# Mutating a nanobody against a Microlunatus protein

The target is a Microlunatus protein, or one domain of it, annotated as containing a putative pyridoxamine 5'-phosphate oxidase domain.

Target sequence: MTAHDYWLAMSRGAKIVELDRAESLRLLAAKKVGRLAFVHDGAPTVMPMNFTLAGDRIVFRTLAHGSGARAVDNPVAFEVDDIDDFLEAGWSVVVNGTAELLTEEELNQLREHAPEPWAEGPRTLFIAIPMDQVSGRQLVPR

The binder is a 114-residue nanobody, numbered sequentially rather than by an antibody scheme.

Starting sequence: QVQLVETGGGLVQPGGSLRLSCTASGFSIKIFAMTWYRQAPGKQRELVAVILASGKDTNYTDSVRGRFTISRDNTKNMVYLQMNSLKPEDTAVYYCNVQPLDSWGQGTQVTVSS

Folding the sequences together gives this model.
């Protein structure tokens, strides 16, 4: 079976349904890991990131000299999913926005209010993505 | 010490109501989205409701929409779940959570039975 044949067999077994914003936001709240997509040195780059919803934005951390720091002030996508290949079911949510460095005040709120020490370690940057453009898709078994 | 403690569960007849409370200590919920989950015996834990930090954005899983209402009181560091028109399929242990927290509390048992 070629990769093309496998793809056709899989598409017959499931439907893709668009999710509205409210459902997409609910699904984002259920996960702790997503994938940051951004352009680095002219190439698309994807990195897994621990994140939280804080200040009604996606917030994640990266090292100041890491490739993720290159996303600041640039357009990015953040993707979160939960897909079960066996059941051919699941969902994916993508948030598109401009990555923003947290202000000093916002960072202080994270340090003081978070249930875990998020701001530990030198040279860590905290980056937010406004949730202005959210799109969700659900894979529904037949 | 960081804790989320759920209270307000109990035994109720179908069609009845309960109000669950979640008390946070050791951190502030003020800037975080907060969630309620439930887990029925033999089932995976499922997210029931979410409320964003501002309190203006909420959403629910389809099976409880229109019957359950999530709310928050940031000054008391508490989250609530008002459950109306309860059905036997709502029987579960209910937990609150916040994404940065990896652990779960004991939850509060809700049983809907005649």
């Amino acid at each position: 079976m070629t990769a093309h044949d496998y793809w056709l067999a899989m598409s017959r077994g499931a439907k893709i349904v668009e999710l509205d914003r409210a459902e997409s936001l609910r699904l984002l709240a259920a996960k702790k890991v997503g994938r940051l997509a951004f352009v680095h040195d002219g190439a698309p780059t994807v990195m897994p990131m621990n994140f939280t919803l804080a200040g009604d934005r996606i917030v994640f951390r990266t090292l100041a000299h890491g490739s993720g720091a290159r996303a600041v002030d640039n357009p990015v996508a953040f993707e979160v999913d939960d897909i079960d290949d066996f059941l051919e079911a699941g969902w994916s949510v993508v948030v598109n926005g401009t990555a923003e460095l947290l202000t000093e005040e916002e960072l202080n709120q994270l340090r003081e209010h978070a249930p875990e020490p998020w701001a530990e370690g030198p040279r860590t940057l905290f980056i937010a993505i406004p949730m202005d453009q959210v799109s969700g898709r659900q894979l529904v078994p037949r | 010490q960081v804790q989320l403690v759920e209270t307000g569960g109990g035994l109720v007849q179908p069609g009845g109501s309960l109000r669950l409370s979640c008390t946070a200590s050791g951190f502030s919920i003020k800037i975080f989205a907060m969630t309620w989950y439930r887990q029925a015996p033999g089932k995976q834990r499922e997210l029931v409701a979410v409320i964003l930090a501002s309190g203006k954005d909420t959403n629910y899983t389809d099976s409880v929409r229109g019957r359950f209402t999530i709310s928050r009181d940031n000054t008391k560091n508490m989250v609530y779940l008002q459950m109306n028109s309860l059905k036997p399929e709502d029987t579960a242990v209910y937990y609150c959570n916040v994404q940065p927290l990896d652990s779960w509390g004991q939850g509060t048992q809700v049983t809907v039975s005649s």

The site on the target spans a helix and loop from Arg21 to Lys32, a strand and turn from Thr52 to Asp56, and a stretch from Gln109 to Trp118. All structures and effects here come from computation, not experiment. Each design is made from, and compared with, the best so far, called the parent.

## Design 1: F27Y/A33E

This pair of CDR1 mutations is predicted to be very harmful. In the parent, Phe27 rests on the target's Ala114 and Pro115, while Ala33 lies against the target's Leu53, their backbones hydrogen bonded. The mutant has no reliable docking arrangement. A glutamate may fit poorly so close to the strand, but the two effects cannot be separated here.

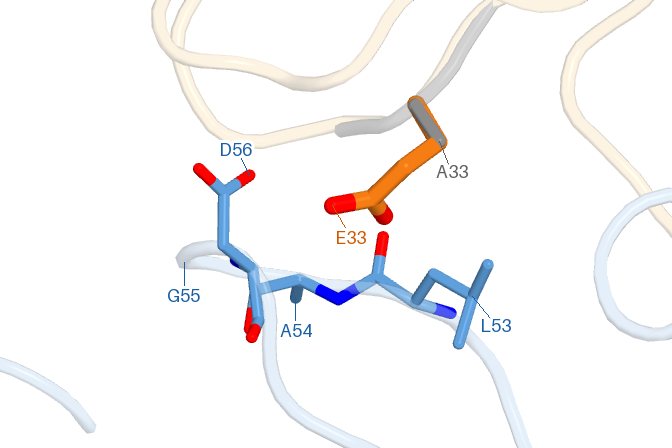
A33E laid onto the parent's pose near target Leu53 to Asp56, with the old side chain gray, the new one orange and target residues blue. Each close-up shows one of several predicted models, with close polar atoms joined by dashes; the text goes by what most predictions agree on, which may be fewer bonds.

## Design 2: S54K

With S54K in CDR2, predicted affinity is much lower. Ser54 hydrogen bonds to the target's Asp56. Lysine might seem a natural partner for that acid, yet no convincing complex forms in the model. It is probably too long to replace a short-range hydrogen bond.

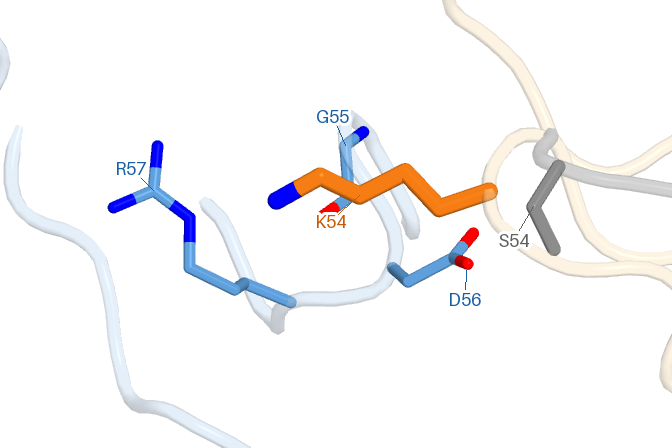
S54K laid onto the parent's pose beside target Gly55, Asp56 and Arg57.

## Design 3: P100R

P100R, in CDR3, is expected to enhance affinity. Arginine keeps proline's contacts with the target's Thr52, Pro115 and Trp118 and adds a hydrogen bond to the backbone of Pro117. Elsewhere, binder Ser28 gains a hydrogen bond to target His113, and binder Arg65 a salt bridge to target Glu23. The longer side chain may use this surface more fully. This design becomes the parent.

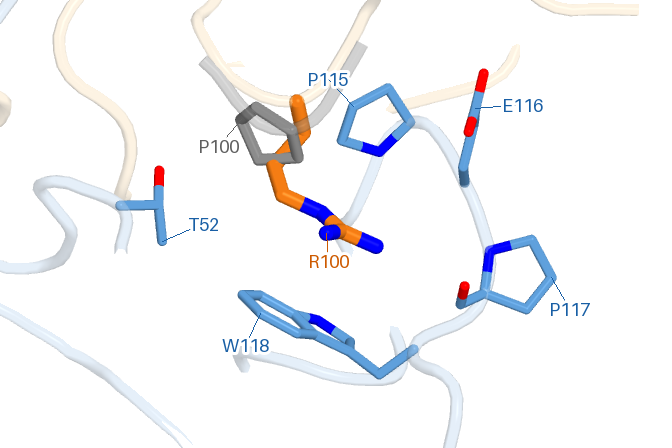
P100R with target Thr52 and Pro115 to Trp118.

## Design 4: F27S

The F27S mutant is predicted to bind far worse. The parent's Phe27 covers the target's Pro115, and with serine the binder cannot be placed with confidence. Aromatic rings stack well on proline, and a small polar side chain presumably leaves that surface bare.

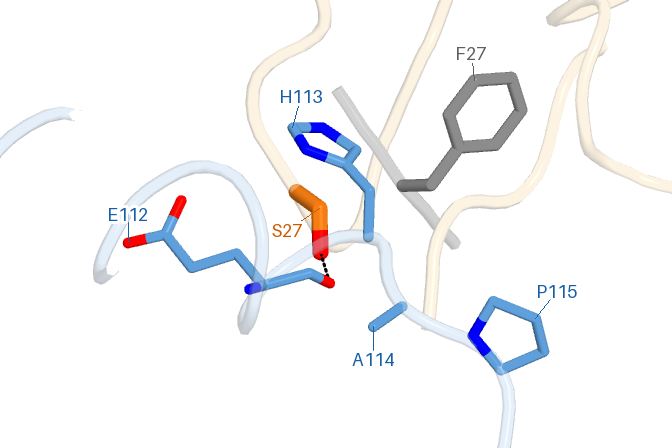
F27S near target Glu112 to Pro115.

## Design 5: R100D

R100D is predicted to weaken binding. Aspartate hydrogen bonds to the target's Thr52 and still touches Pro115, but loses arginine's contacts with Trp118 and the Pro117 backbone. A short, charged side chain seems a poor match for this largely nonpolar patch, and Arg100 stays.

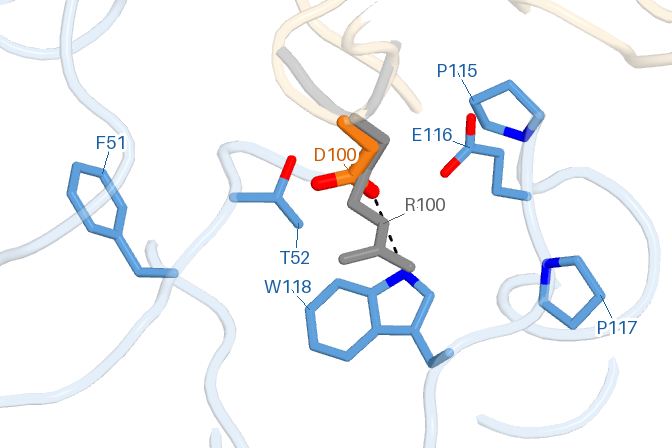
R100D among target Phe51, Thr52 and Pro115 to Trp118.

## Design 6: A33W/L101A

Together, these mutations are expected to reduce affinity sharply, and they leave no dependable pose. In the parent, Ala33 sits against the target's Leu53, whereas Leu101 in CDR3 only grazes the target's Lys32, Pro115 and Glu116. Crowding by tryptophan is the likelier cause, although neither mutation is tested alone.

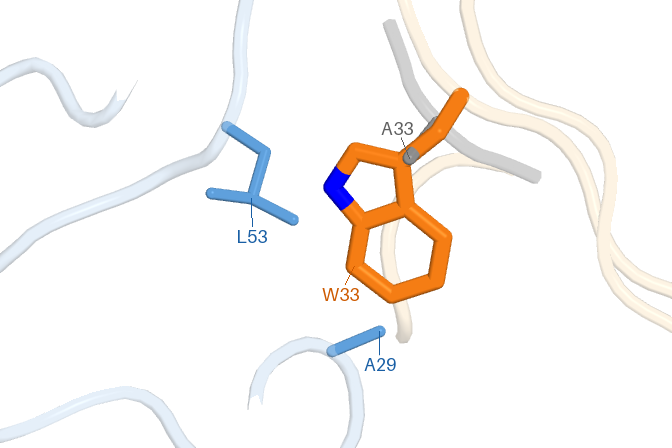
A33W beside target Ala29 and Leu53.

## Design 7: I31D/N59W

Predicted affinity is far lower for I31D/N59W. Ile31 in CDR1 lies on the target's Leu110 and His113 and shares a backbone hydrogen bond with Gly55. Asn59 in CDR2 fits against the target's Ala22 and Arg26, hydrogen bonding to Glu23 and the Ala22 backbone. A charge on the first surface or bulk on the second could explain why the mutant finds no clear position.

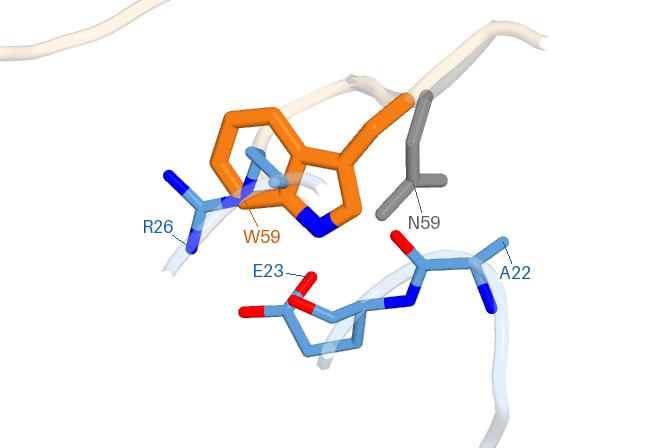
N59W laid onto the parent's pose at target Ala22, Glu23 and Arg26.

## Design 8: A53R

A53R, in CDR2, is predicted to weaken binding greatly. Ala53 hydrogen bonds to the target's Asp56 through its backbone, which arginine could also do in principle, yet the modelled complex becomes unreliable. As with S54K, a long cation beside Asp56 brings no benefit, perhaps because the loop approaches too closely to accommodate it.

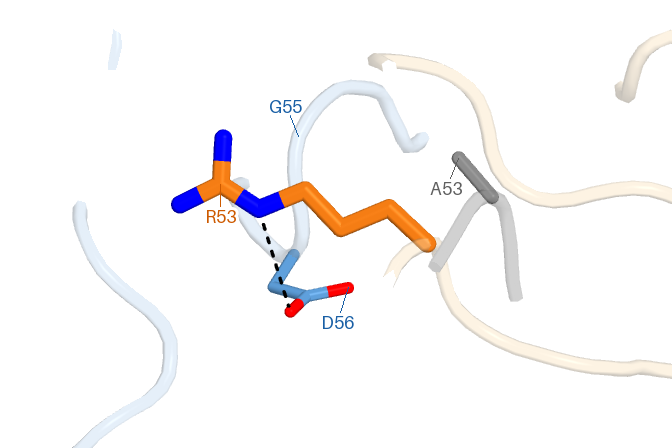
A53R next to target Gly55 and Asp56.

## Design 9: Q99K

This CDR3 mutation is predicted to be severely harmful. Gln99 nestles against the target's Ala29 and Thr52, hydrogen bonding to Thr52 and to the backbones of Leu28, Lys31 and Leu53. An amide both donates and accepts hydrogen bonds, whereas lysine's charged tip only donates. That mismatch may be why no credible pose remains.

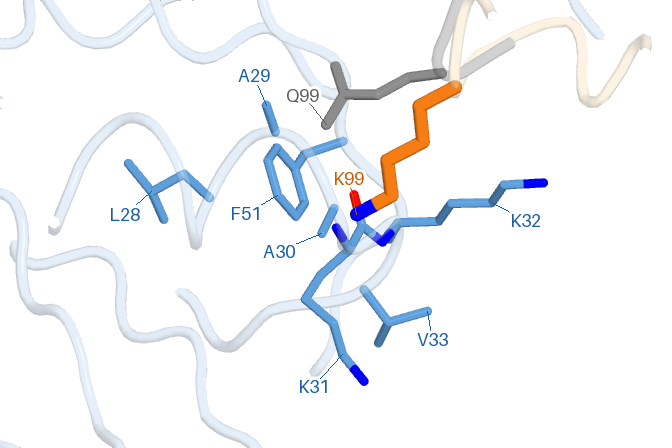
Q99K laid onto the parent's pose among target Leu28 to Val33 and Phe51.

## Design 10: F27Y

On its own, F27Y is predicted to bind worse than the parent. The ring now contacts the target's His113 instead of Pro115. Binder Ser28 loses its hydrogen bonds to His113, and binder Leu52 leaves target Asp56. The added hydroxyl apparently shifts CDR1. The milder loss than in Design 1 suggests that A33E contributed there, though the parents differ.

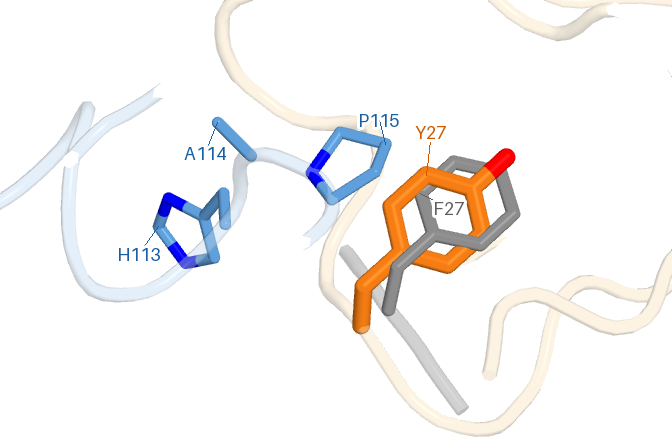
F27Y with target His113, Ala114 and Pro115.

## Design 11: F27I

F27I is expected to reduce affinity. Isoleucine also trades the target's Pro115 for His113, and binder Phe32 and Arg100 lose touch with Pro115 too. Hydrophobicity alone is therefore unlikely to suffice. Taken together, the serine, tyrosine and isoleucine results suggest a need for a flat, wholly nonpolar ring, and Phe27 is retained.

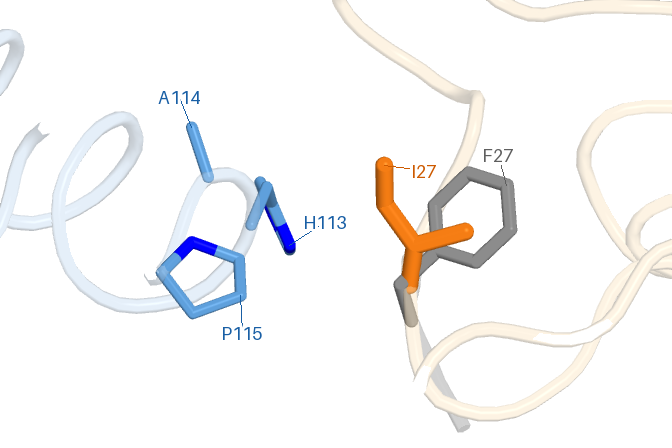
F27I facing target His113, Ala114 and Pro115.

## Design 12: R100L

R100L is predicted to strengthen binding. Leucine gives up the hydrogen bond to the target's Pro117 but keeps the packing on Thr52, Pro115 and Trp118. Nearby, binder Leu101 gains a backbone hydrogen bond to target Lys32, while other packing contacts come and go. Arginine's advantage over proline and aspartate may thus have come from its hydrocarbon stem, which leucine matches without a charge. Leu100 is carried forward.

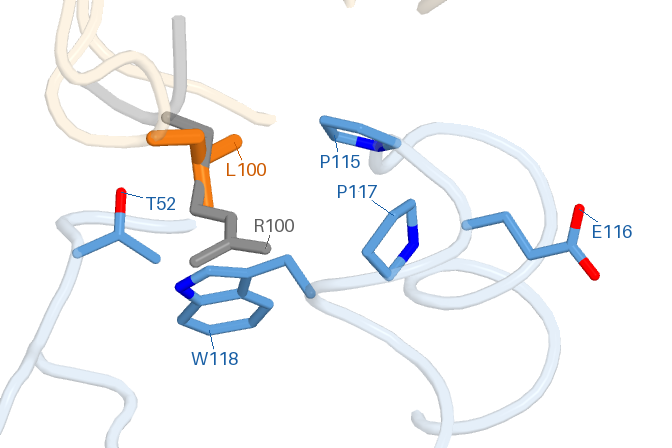
R100L against target Thr52 and Pro115 to Trp118.

## Design 13: I31F/D57E

This double mutant is predicted to bind better. Phe31 preserves the backbone hydrogen bond to the target's Gly55 and the contact with His113, and lies on Gln109 in place of Leu110. In CDR2, Asp57 had only an unfavorable neighbor in the target's Asp56. The longer Glu57 remains near that acid but also forms a salt bridge with Arg21 and touches Leu25. Binder Leu47 gains packing on target Ala29 and Ala30. Either mutation could account for the gain, and both enter the parent.

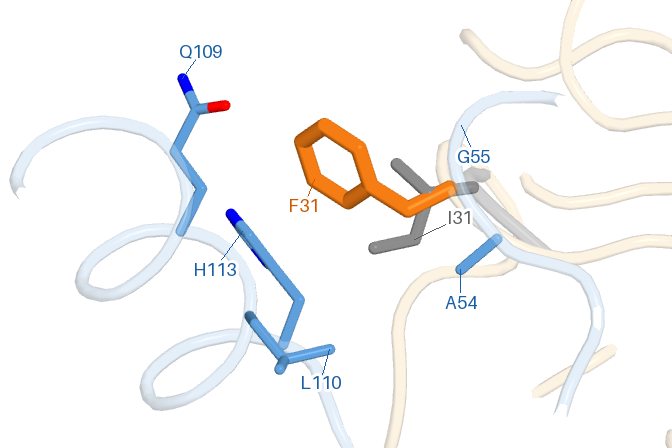
I31F near target Ala54, Gly55, Gln109, Leu110 and His113.

## Design 14: F32R

Predicted affinity falls steeply with F32R in CDR1. Phe32 fills a nonpolar niche formed by the target's Ala54, Leu110 and Ala114, and with arginine the pose is no longer trustworthy. Burying a charge among these side chains is probably too costly.

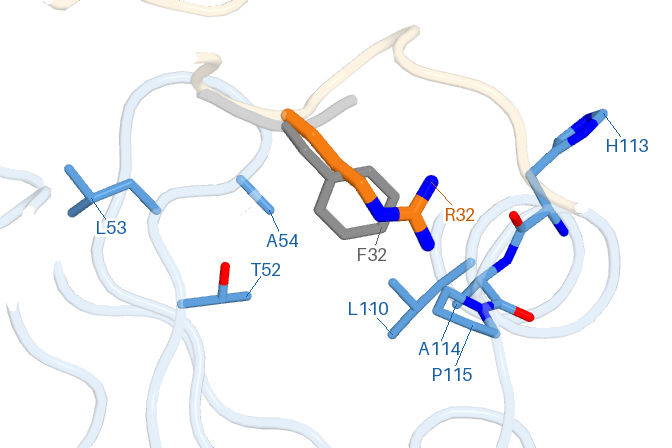
F32R laid onto the parent's pose between target Thr52 to Ala54, Leu110 and His113 to Pro115.

## Design 15: N59S

N59S is predicted to be helpful. Serine makes the same contacts as the parent's asparagine, hydrogen bonding to the backbone of the target's Ala22 and packing on Ala22 and Arg26. The contacts do not explain the gain, though a smaller residue may sit more easily against the helix. Ser59 is adopted.

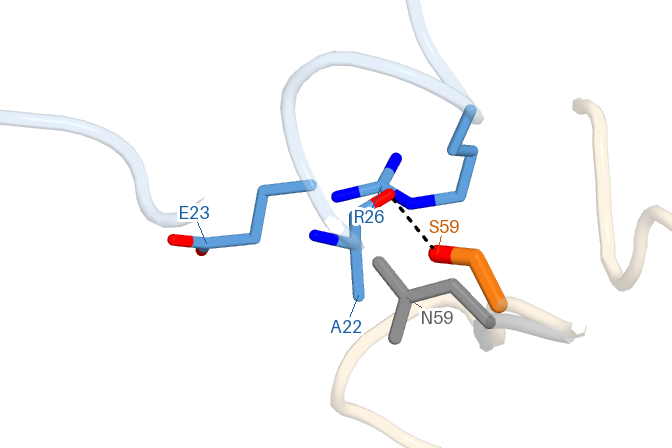
N59S at target Ala22, Glu23 and Arg26.

## Design 16: S59V

With S59V, predicted affinity is lower. Valine adds contact with the target's Leu25 but cannot hydrogen bond to the Ala22 backbone, and binder Tyr60 loses its backbone hydrogen bond to target Arg26. The extra packing apparently does not repay these losses, so serine remains.

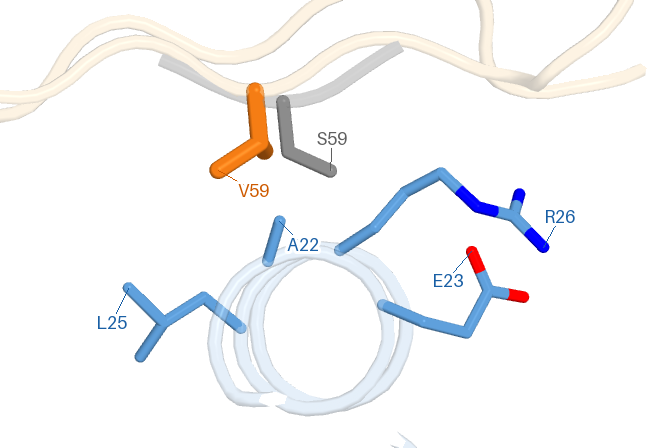
S59V beside target Ala22, Glu23, Leu25 and Arg26.

## Design 17: D102N

D102N, in CDR3, is predicted to be harmless, with no clear gain either. The salt bridge to the target's Lys32 becomes a hydrogen bond, suggesting that a neutral polar partner serves about as well. The parent keeps Asp102.

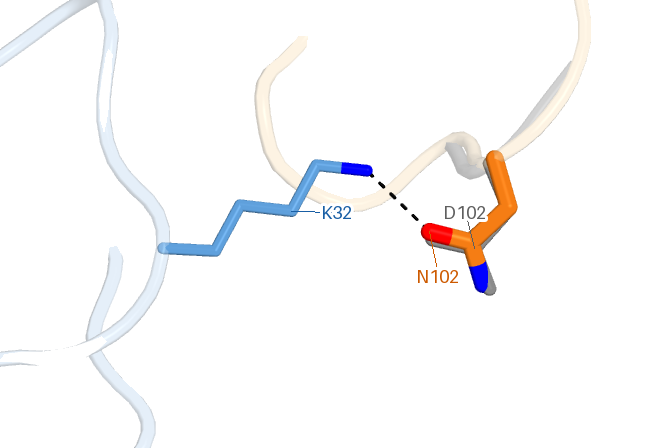
D102N with target Lys32.

## The final design

The best overall is Design 15, which carries I31F/D57E/N59S/P100L. It has a confidently modelled interface and is predicted to bind far better than the starting nanobody.

Final sequence: QVQLVETGGGLVQPGGSLRLSCTASGFSIKFFAMTWYRQAPGKQRELVAVILASGKETSYTDSVRGRFTISRDNTKNMVYLQMNSLKPEDTAVYYCNVQLLDSWGQGTQVTVSS

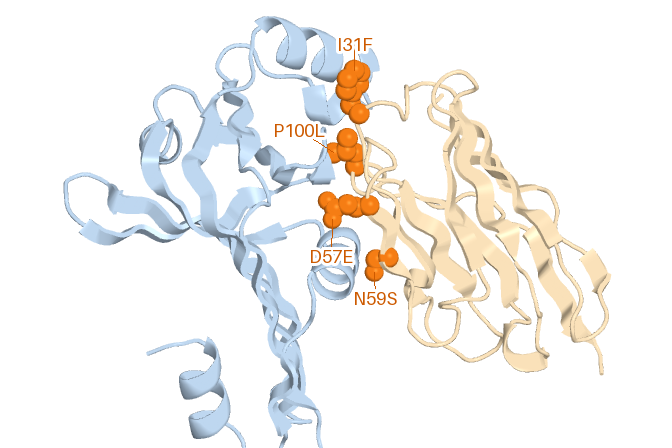
The final complex, with the target pale blue, the binder pale orange and side chains that differ from the start as orange spheres.

## What the target wants from a binder

The predictions favor nonpolar coverage of the target surface from Leu110 to Trp118: binder Phe27 on Pro115, Phe32 in the niche by Leu110, and Leu100 against Pro115 and Trp118. Arginine at 32, aspartate at 100 and all tested replacements of Phe27 are best avoided.

They also favor short-range hydrogen bonds, with binder Gln99 reaching the target's backbone, Ala53 and Ser54 meeting its Asp56, and a small polar residue at 59 meeting its Ala22. Long cations at 53, 54 and 99 are strongly disfavored, even where an acid lies nearby. Position 33 probably needs to stay small, though it was changed only in double mutants.

Binder Phe31 and Glu57 are favored as a pair, reaching the target's Gln109 and Arg21 respectively. At position 102, aspartate and asparagine are predicted to suit the target's Lys32 about equally.